Researcher: The target is acyl carrier protein from the Bacteroidota/Chlorobiota group: MEDKFIDALKEALEMEDQEINFDDNFRDYDTWDSLSRLSLIAVLDSEFDVQIEDAKFAKLITVRDLYNAVVPTE

The starting nanobody, numbered sequentially, is: QVQLVESGGGLVQAGGSLRLSCTASGRTSNIERMAWFRQAPGKEREFLATVFWRRGRAYYMDSVKGRFTISRDKGKNTVYLQMDSLKPEDTAVYYCTARVGRGPGGLYWGQGTQVTVSS

Structure prediction before any mutation:
């Protein structure tokens, strides 16, 4: 599950050759822009069947926050 | 440095189909992904679909899922949008975009192609 999530995130943000740390602020990545944000939302919907509403997405800061929003804890 | 030219737009009756093409030229060796947007009169630009260049994986927004298909031909530096079951609400100017390179400032836009769907 974590490996699938990391691969999806790397593809969406064009970071396949880079290390991703769960404590990173994903908006600080060099490839973050409006297209990357939209692509990420579509990728997560497709790969994990999760639709993150704009208001909830705005509150997510770290890669860990994003992972927890995508992977059911219950 | 990169120019994107859309084609294939036009007038079509509801229920019909169109295939849009967008060809990238110039410094295209590092295309990372291409995408389609549209903008209807008086509305904000809407993201529709993206295709990631290396593997060709495609992702769609709900508004077009099941009706539109994005694909790419790496040899031609071209992205396509096959639009089926067209509705009058699909009427818009359709724009292609490309992300070239991984640094800031690598996002390019085409000039757009008009699609008009009559009822």
């Amino acid at each position: 599950m974590e490996d699938k999530f990391i691969d999806a995130l790397k593809e969406a943000l064009e970071m396949e050759d880079q290390e991703i740390n769960f404590d990173d602020n994903f908006r600080d990545y060099d490839t973050w822009d409006s297209l990357s944000r939209l692509s990420l939302i579509a990728v997560l919907d497709s790969e994990f069947d999760v639709q993150i509403e704009d208001a909830k997405f705005a509150k997510l800061i770290t890669v860990r926050d994003l992972y927890n929003a995508v992977v059911p804890t219950e | 440095q990169v120019q994107l030219v859309e084609s294939g737009g036009g007038l079509v009756q509801a229920g019909g189909s169109l295939r849009l093409s967008c060809t990238a030229s110039g410094r295209t060796s590092n295309i990372e992904r291409m995408a389609w947007f549209r903008q209807a009169p008086g509305k904000e630009r809407e993201f529709l679909a993206t295709v990631f260049w290396r593997r060709g994986r495609a992702y769609y927004m709900d508004s077009v899922k099941g009706r539109f298909t994005i694909s790419r031909d790496k040899g031609k530096n071209t992205v396509y949008l096959q639009m089926d079951s067209l509705k009058p609400e699909d009427t818009a100017v359709y724009y292609c975009t490309a992300r070239v390179g991984r640094g800031p400032g690598g996002l390019y836009w085409g000039q757009g192609t008009q699609v008009t769907v009559s009822s």

Modeller: All structures and binding changes here are computed predictions, not observations.

Researcher: What does E32R+R33Y+R57F do to the nanobody?

Modeller: E32 touches target E14. R33 pairs with that glutamate and contacts target A12, L35 and S36, while R57 forms salt bridges with target E11 and E47. Predicted binding is weaker, with no reliable placement. Losing those charge pairs may hurt, though no single substitution can be blamed.

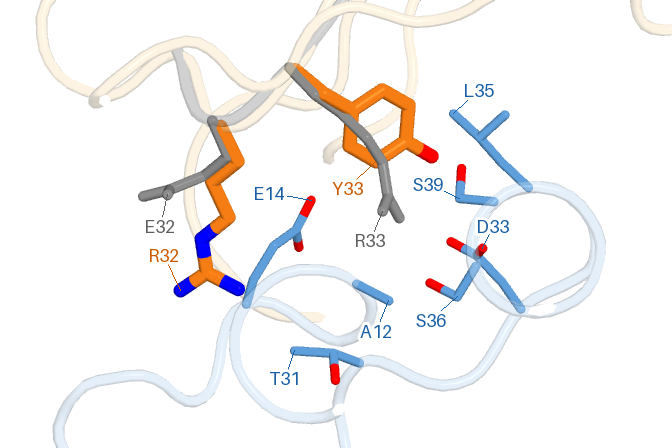
R33Y and E32R, overlaid on the parent pose near target E14 and L35, with old side chains gray, new ones orange and target residues blue. The close-ups each come from a single predicted structure, whose polar contacts are dashed; only those that persist from model to model count as bonds in the text.

Researcher: And F52D+Y59K+R102G?

Modeller: F52 lies against target E11, A12 and V43. Y59 hydrogen-bonds to target E11 and E47 and covers A42, V43 and S46; R102 pairs with target E16 and D17. The variant has weaker predicted binding. Its pose is uncertain, perhaps because aromatic packing and charge pairing disappear together.

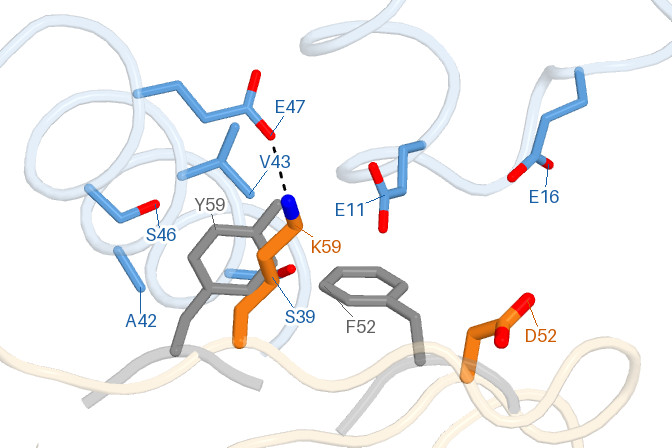
Y59K and F52D near target E11, A42 and V43.

Researcher: What about E32R+F52Y?

Modeller: E32 sits against target E14, like charge beside like, and F52 touches target E11, A12 and V43. Predicted binding is stronger, so this becomes the parent sequence. R32 forms a salt bridge with target E14, while Y52 keeps the ring contacts and hydrogen-bonds to the target's A12 backbone. Either could contribute.

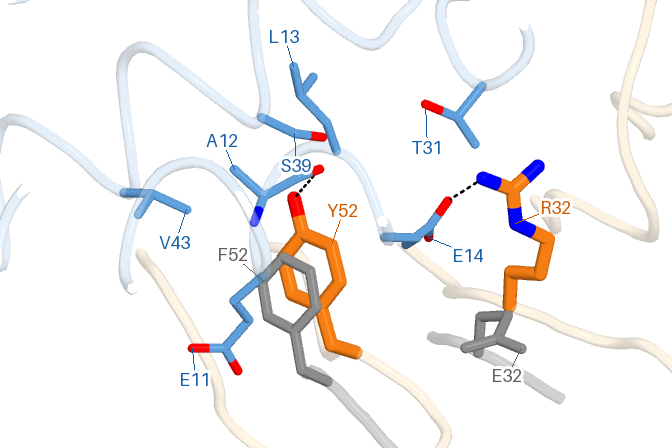
F52Y and E32R near target A12 and E14.

Researcher: How does R54Y+L107S compare with that parent?

Modeller: R54 pairs with target E16, and L107 rests against target L35. Binding is predicted to be weaker. No dependable pose emerges; the lost salt bridge or lost hydrophobic contact might be responsible.

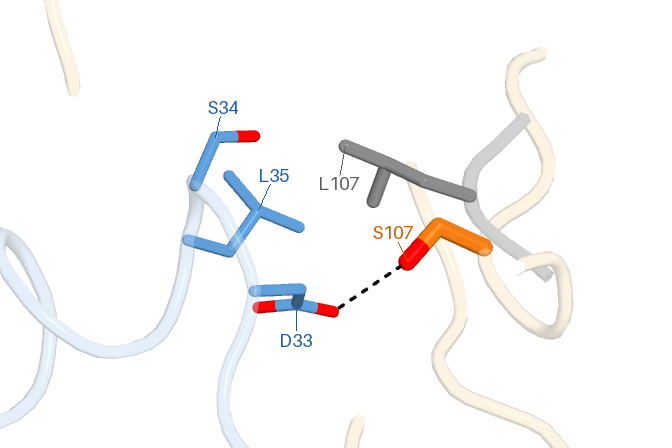
L107S near target S34 and L35.

Researcher: What happens with Y52V+L107Q?

Modeller: Y52 spans target E11, A12, E14 and V43, and L107 meets target L35. Predicted binding weakens, and the complex cannot be placed confidently. Valine lacks tyrosine's reach and glutamine is more polar than leucine, but their effects cannot be separated here.

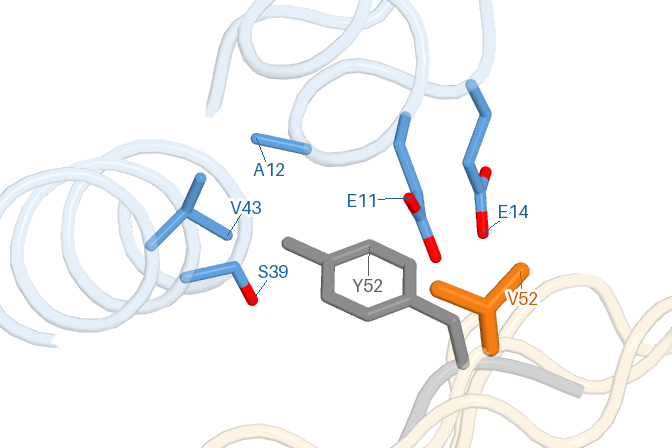
Y52V near target A12, E14 and V43.

Researcher: And T97Y?

Modeller: T97, in CDR3, only grazes target L35. This gives weaker predicted binding. Y97 hydrogen-bonds to target D33 and contacts L35, but binder L107 loses target L35 and binder F37 loses target L38. The bulky ring may disrupt existing packing.

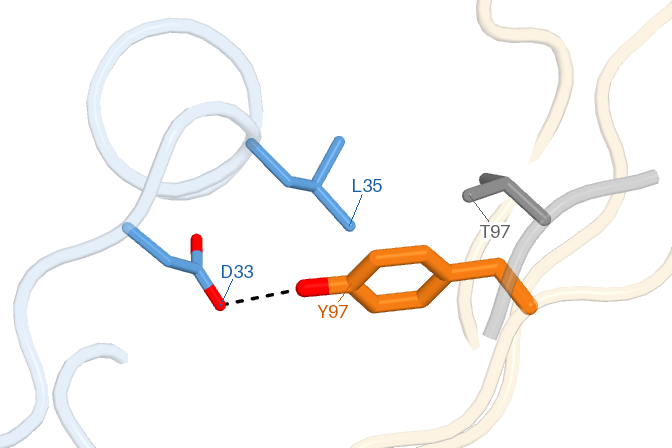
T97Y near target D33 and L35.

Researcher: What about Y52F alone?

Modeller: Y52 hydrogen-bonds to the target's A12 backbone and touches E11, E14 and V43. Predicted binding is weaker, without a trustworthy pose. Only the hydroxyl is removed, so it appears useful in this parent sequence, and E32R alone seems insufficient for the earlier gain.

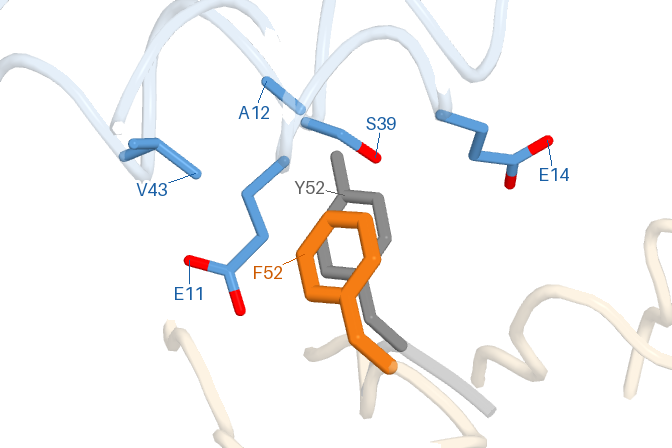
Y52F near target A12 and S39.

Researcher: And R32G+Y52D?

Modeller: R32 pairs with target E14, and Y52 bonds to the target's A12 backbone. Predicted binding is about the same, so the parent stays. G32 hardly reaches target E14, D52 sits near the like charges of target E11 and E16, and binder R33 rearranges. The contacts do not explain this tolerance, but tyrosine is evidently not always required.

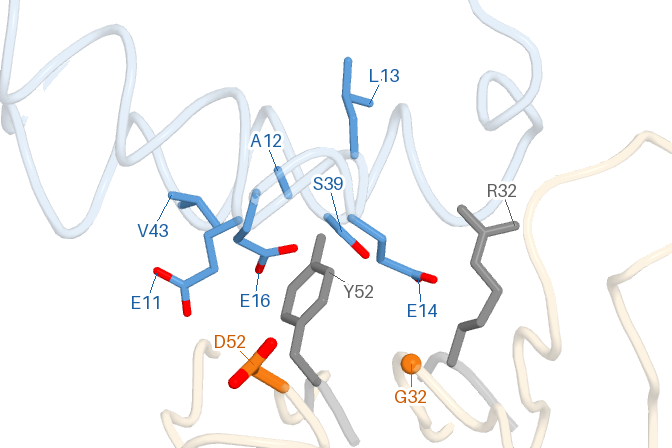
Y52D and R32G near target E11, E14 and E16.

Researcher: What does R33Q do?

Modeller: R33, in CDR1, pairs with target E14 and D33 and hydrogen-bonds to target S39. The prediction is stronger binding, and Q33 is carried forward. It gives up the salt bridges, keeps the bond to target S39 and lies against L35, which binder A35 now also touches. A smaller, neutral side chain may fit better beside that leucine.

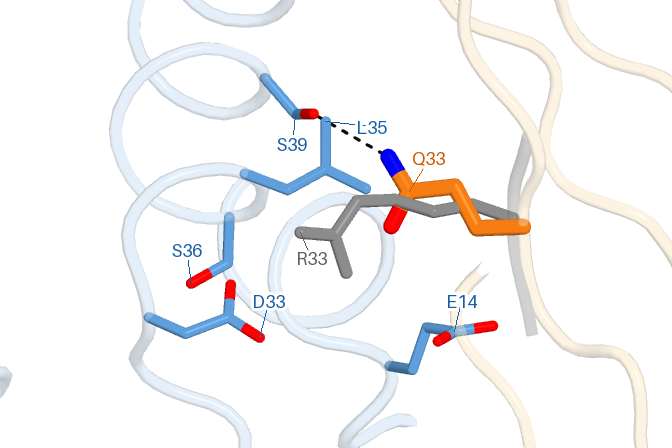
R33Q near target L35 and S39.

Researcher: How about R99K+R102Q?

Modeller: R99 pairs with target E14 and D33, and R102 hydrogen-bonds to the target's E14 backbone. Predicted binding hardly changes, and neither is kept. K99 retains target D33 and bonds to the T31 backbone, while Q102 makes no lasting contact. Arginine seems replaceable at these CDR3 positions.

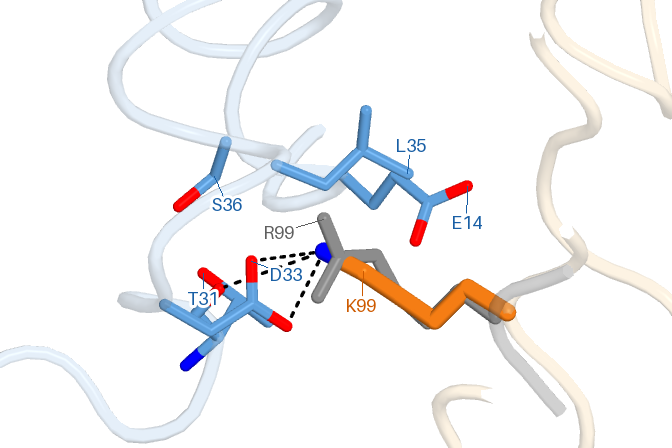
R99K near target T31 and D33.

Researcher: And Q33I+Y52F?

Modeller: Q33 contacts target L35 and S39; Y52 bonds to the target's A12 backbone. Predicted binding stays level, leaving the parent unchanged. I33 touches target L35 and S36, F52 reaches target S39 and V43, and binder T50 takes over hydrogen bonding to S39. This may offset the missing hydroxyl, whose value seems to depend on its neighbours.

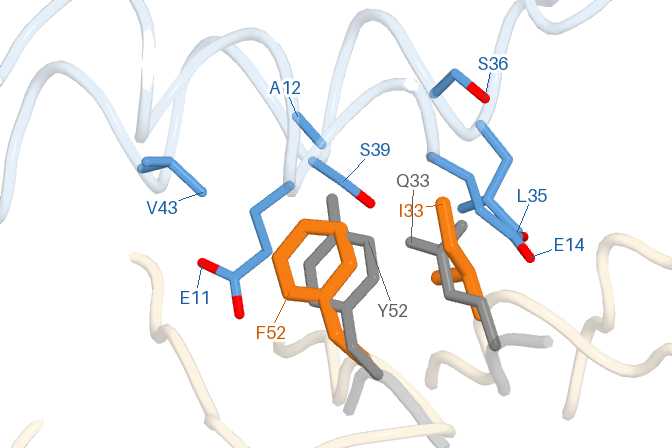
Y52F and Q33I near target L35, S39 and V43.

Researcher: What about Y59F?

Modeller: Y59, in CDR2, hydrogen-bonds to target E11 and covers A42, V43 and S46. Predicted binding is essentially unchanged, so tyrosine stays. F59 loses target E11 but keeps the rest, suggesting that the ring matters more than the hydroxyl.

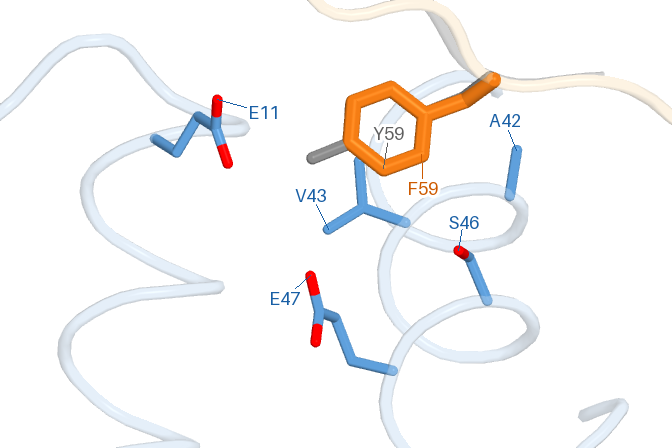
Y59F near target E11, A42, V43 and S46.

Researcher: And R57H+R99N?

Modeller: R57 forms salt bridges with target E11 and E47, and R99 with target E14 and D33. Predicted binding becomes stronger, making this the parent sequence. H57 hydrogen-bonds to target E11, N99 touches target L35, and binder R32 gains target T31. Shorter polar side chains may fit more closely, though neither earns the credit alone.

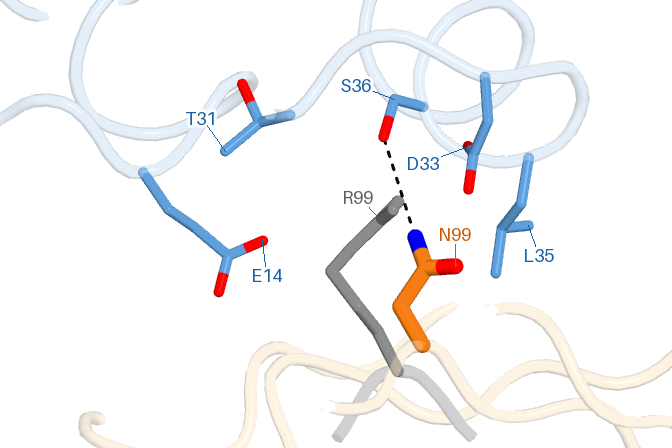
R99N near target D33 and L35.

Researcher: What happens with Y59R+N99M+L107F?

Modeller: Y59 covers target A42, V43 and S46, while N99 and L107 both meet target L35. Predicted binding is far weaker, and no convincing pose is found. Losing the ring at 59 or crowding target L35 could explain it.

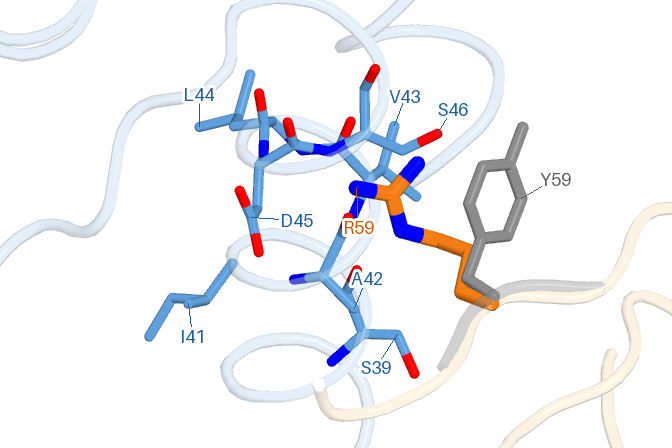
Y59R, overlaid on the parent pose near target A42, V43 and S46.

Researcher: And L107Q alone?

Modeller: L107 lies against target L35. There is little difference in predicted binding, and leucine is retained. Q107 only brushes target S34 and L35, so this contact looks dispensable here. That hints that Y52V mattered more in the earlier pairing, although the parent sequence has since changed.

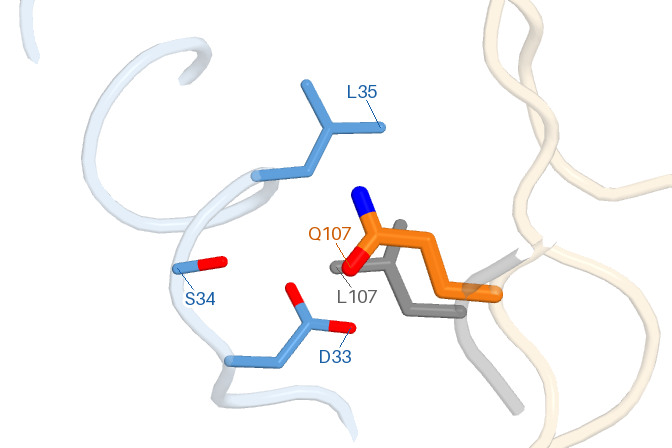
L107Q near target S34 and L35.

Researcher: What about Y59N+R102K?

Modeller: Y59 contacts target E11, A42, V43 and S46. R102 pairs with target D30, touches T31 and bonds to the E14 backbone. The result is much weaker predicted binding. N59 keeps only target V43 and K102 only target D30; the pose shifts, and binder F37 and F47 lose target L35. Since position 102 tolerated glutamine earlier, the missing ring is the likelier cause.

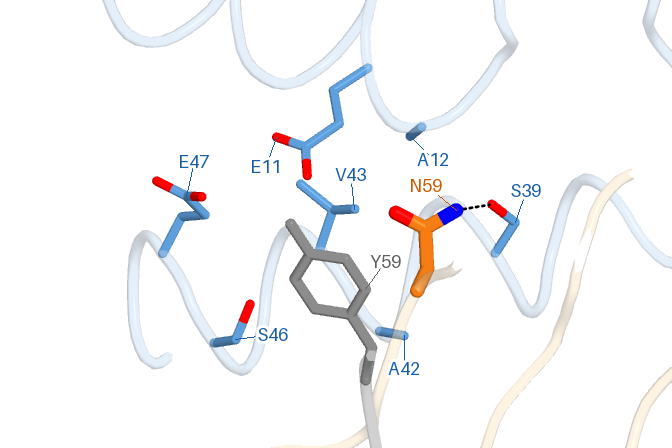
Y59N near target A42, V43 and S46.

Researcher: And R55T+P104A+G106D?

Modeller: None of these binder residues contacts the target consistently. Predicted binding is stronger, and the substitutions are kept. The new residues also make no steady contact, but binder R32 and N99 gain target D33, and binder Y52 hydrogen-bonds to target S39. Altered loop shape might be responsible; the contacts do not settle it.

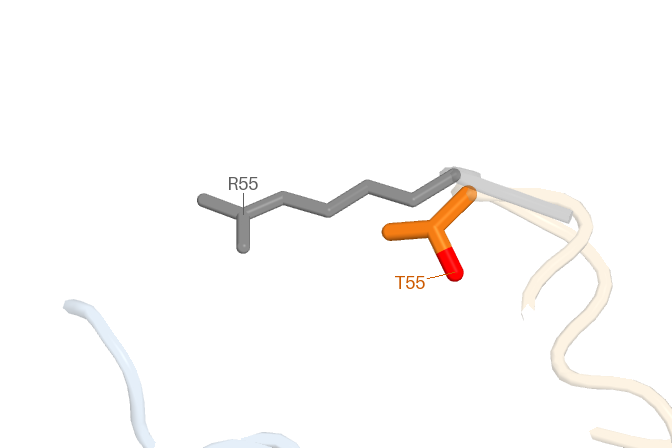
R55T, with no target residue close enough to draw.

Researcher: Which design is best overall?

Modeller: That last variant, with far stronger predicted binding than the start and a confidently modelled interface. It carries E32R+R33Q+F52Y+R55T+R57H+R99N+P104A+G106D.

Its sequence is: QVQLVESGGGLVQAGGSLRLSCTASGRTSNIRQMAWFRQAPGKEREFLATVYWRTGHAYYMDSVKGRFTISRDKGKNTVYLQMDSLKPEDTAVYYCTANVGRGAGDLYWGQGTQVTVSS

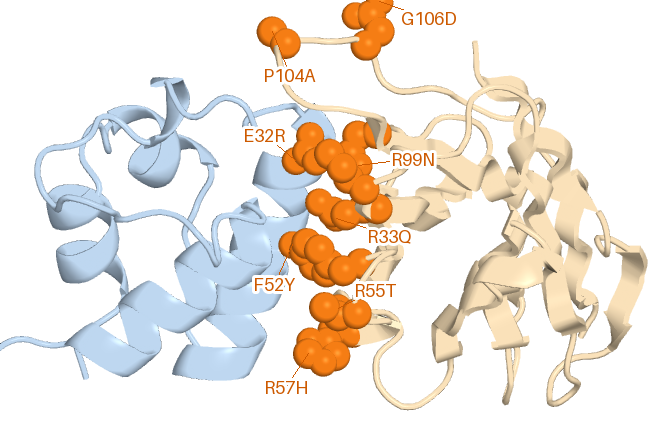
The final complex, target pale blue and binder pale orange, with side chains that differ from the start as orange spheres.

Researcher: What does this target want from a binder?

Modeller: The predictions favor hydrophobic packing bordered by well-fitted polar groups. Binder F37 and F47, in the framework, cover target L38, while F47, A35 and L107 meet target L35. An aromatic ring at binder position 59, over target A42, V43 and S46, is the clearest preference: phenylalanine serves, whereas every variant lacking the ring has weaker predicted binding, though always alongside other substitutions.

Along the acidic edge, the favored binder has R32 pairing with target E14 and D33, and Y52 bonding to the target's A12 backbone, although both are replaceable in some combinations. More positive charge is not automatically better. The predictions favor neutral glutamine at binder position 33, beside target L35 and S39, and histidine at 57 together with asparagine at 99, facing target E11 and D33 respectively. They argue against a bulky ring at 97, against removing the ring at 59, and against judging a substitution by its salt bridges alone.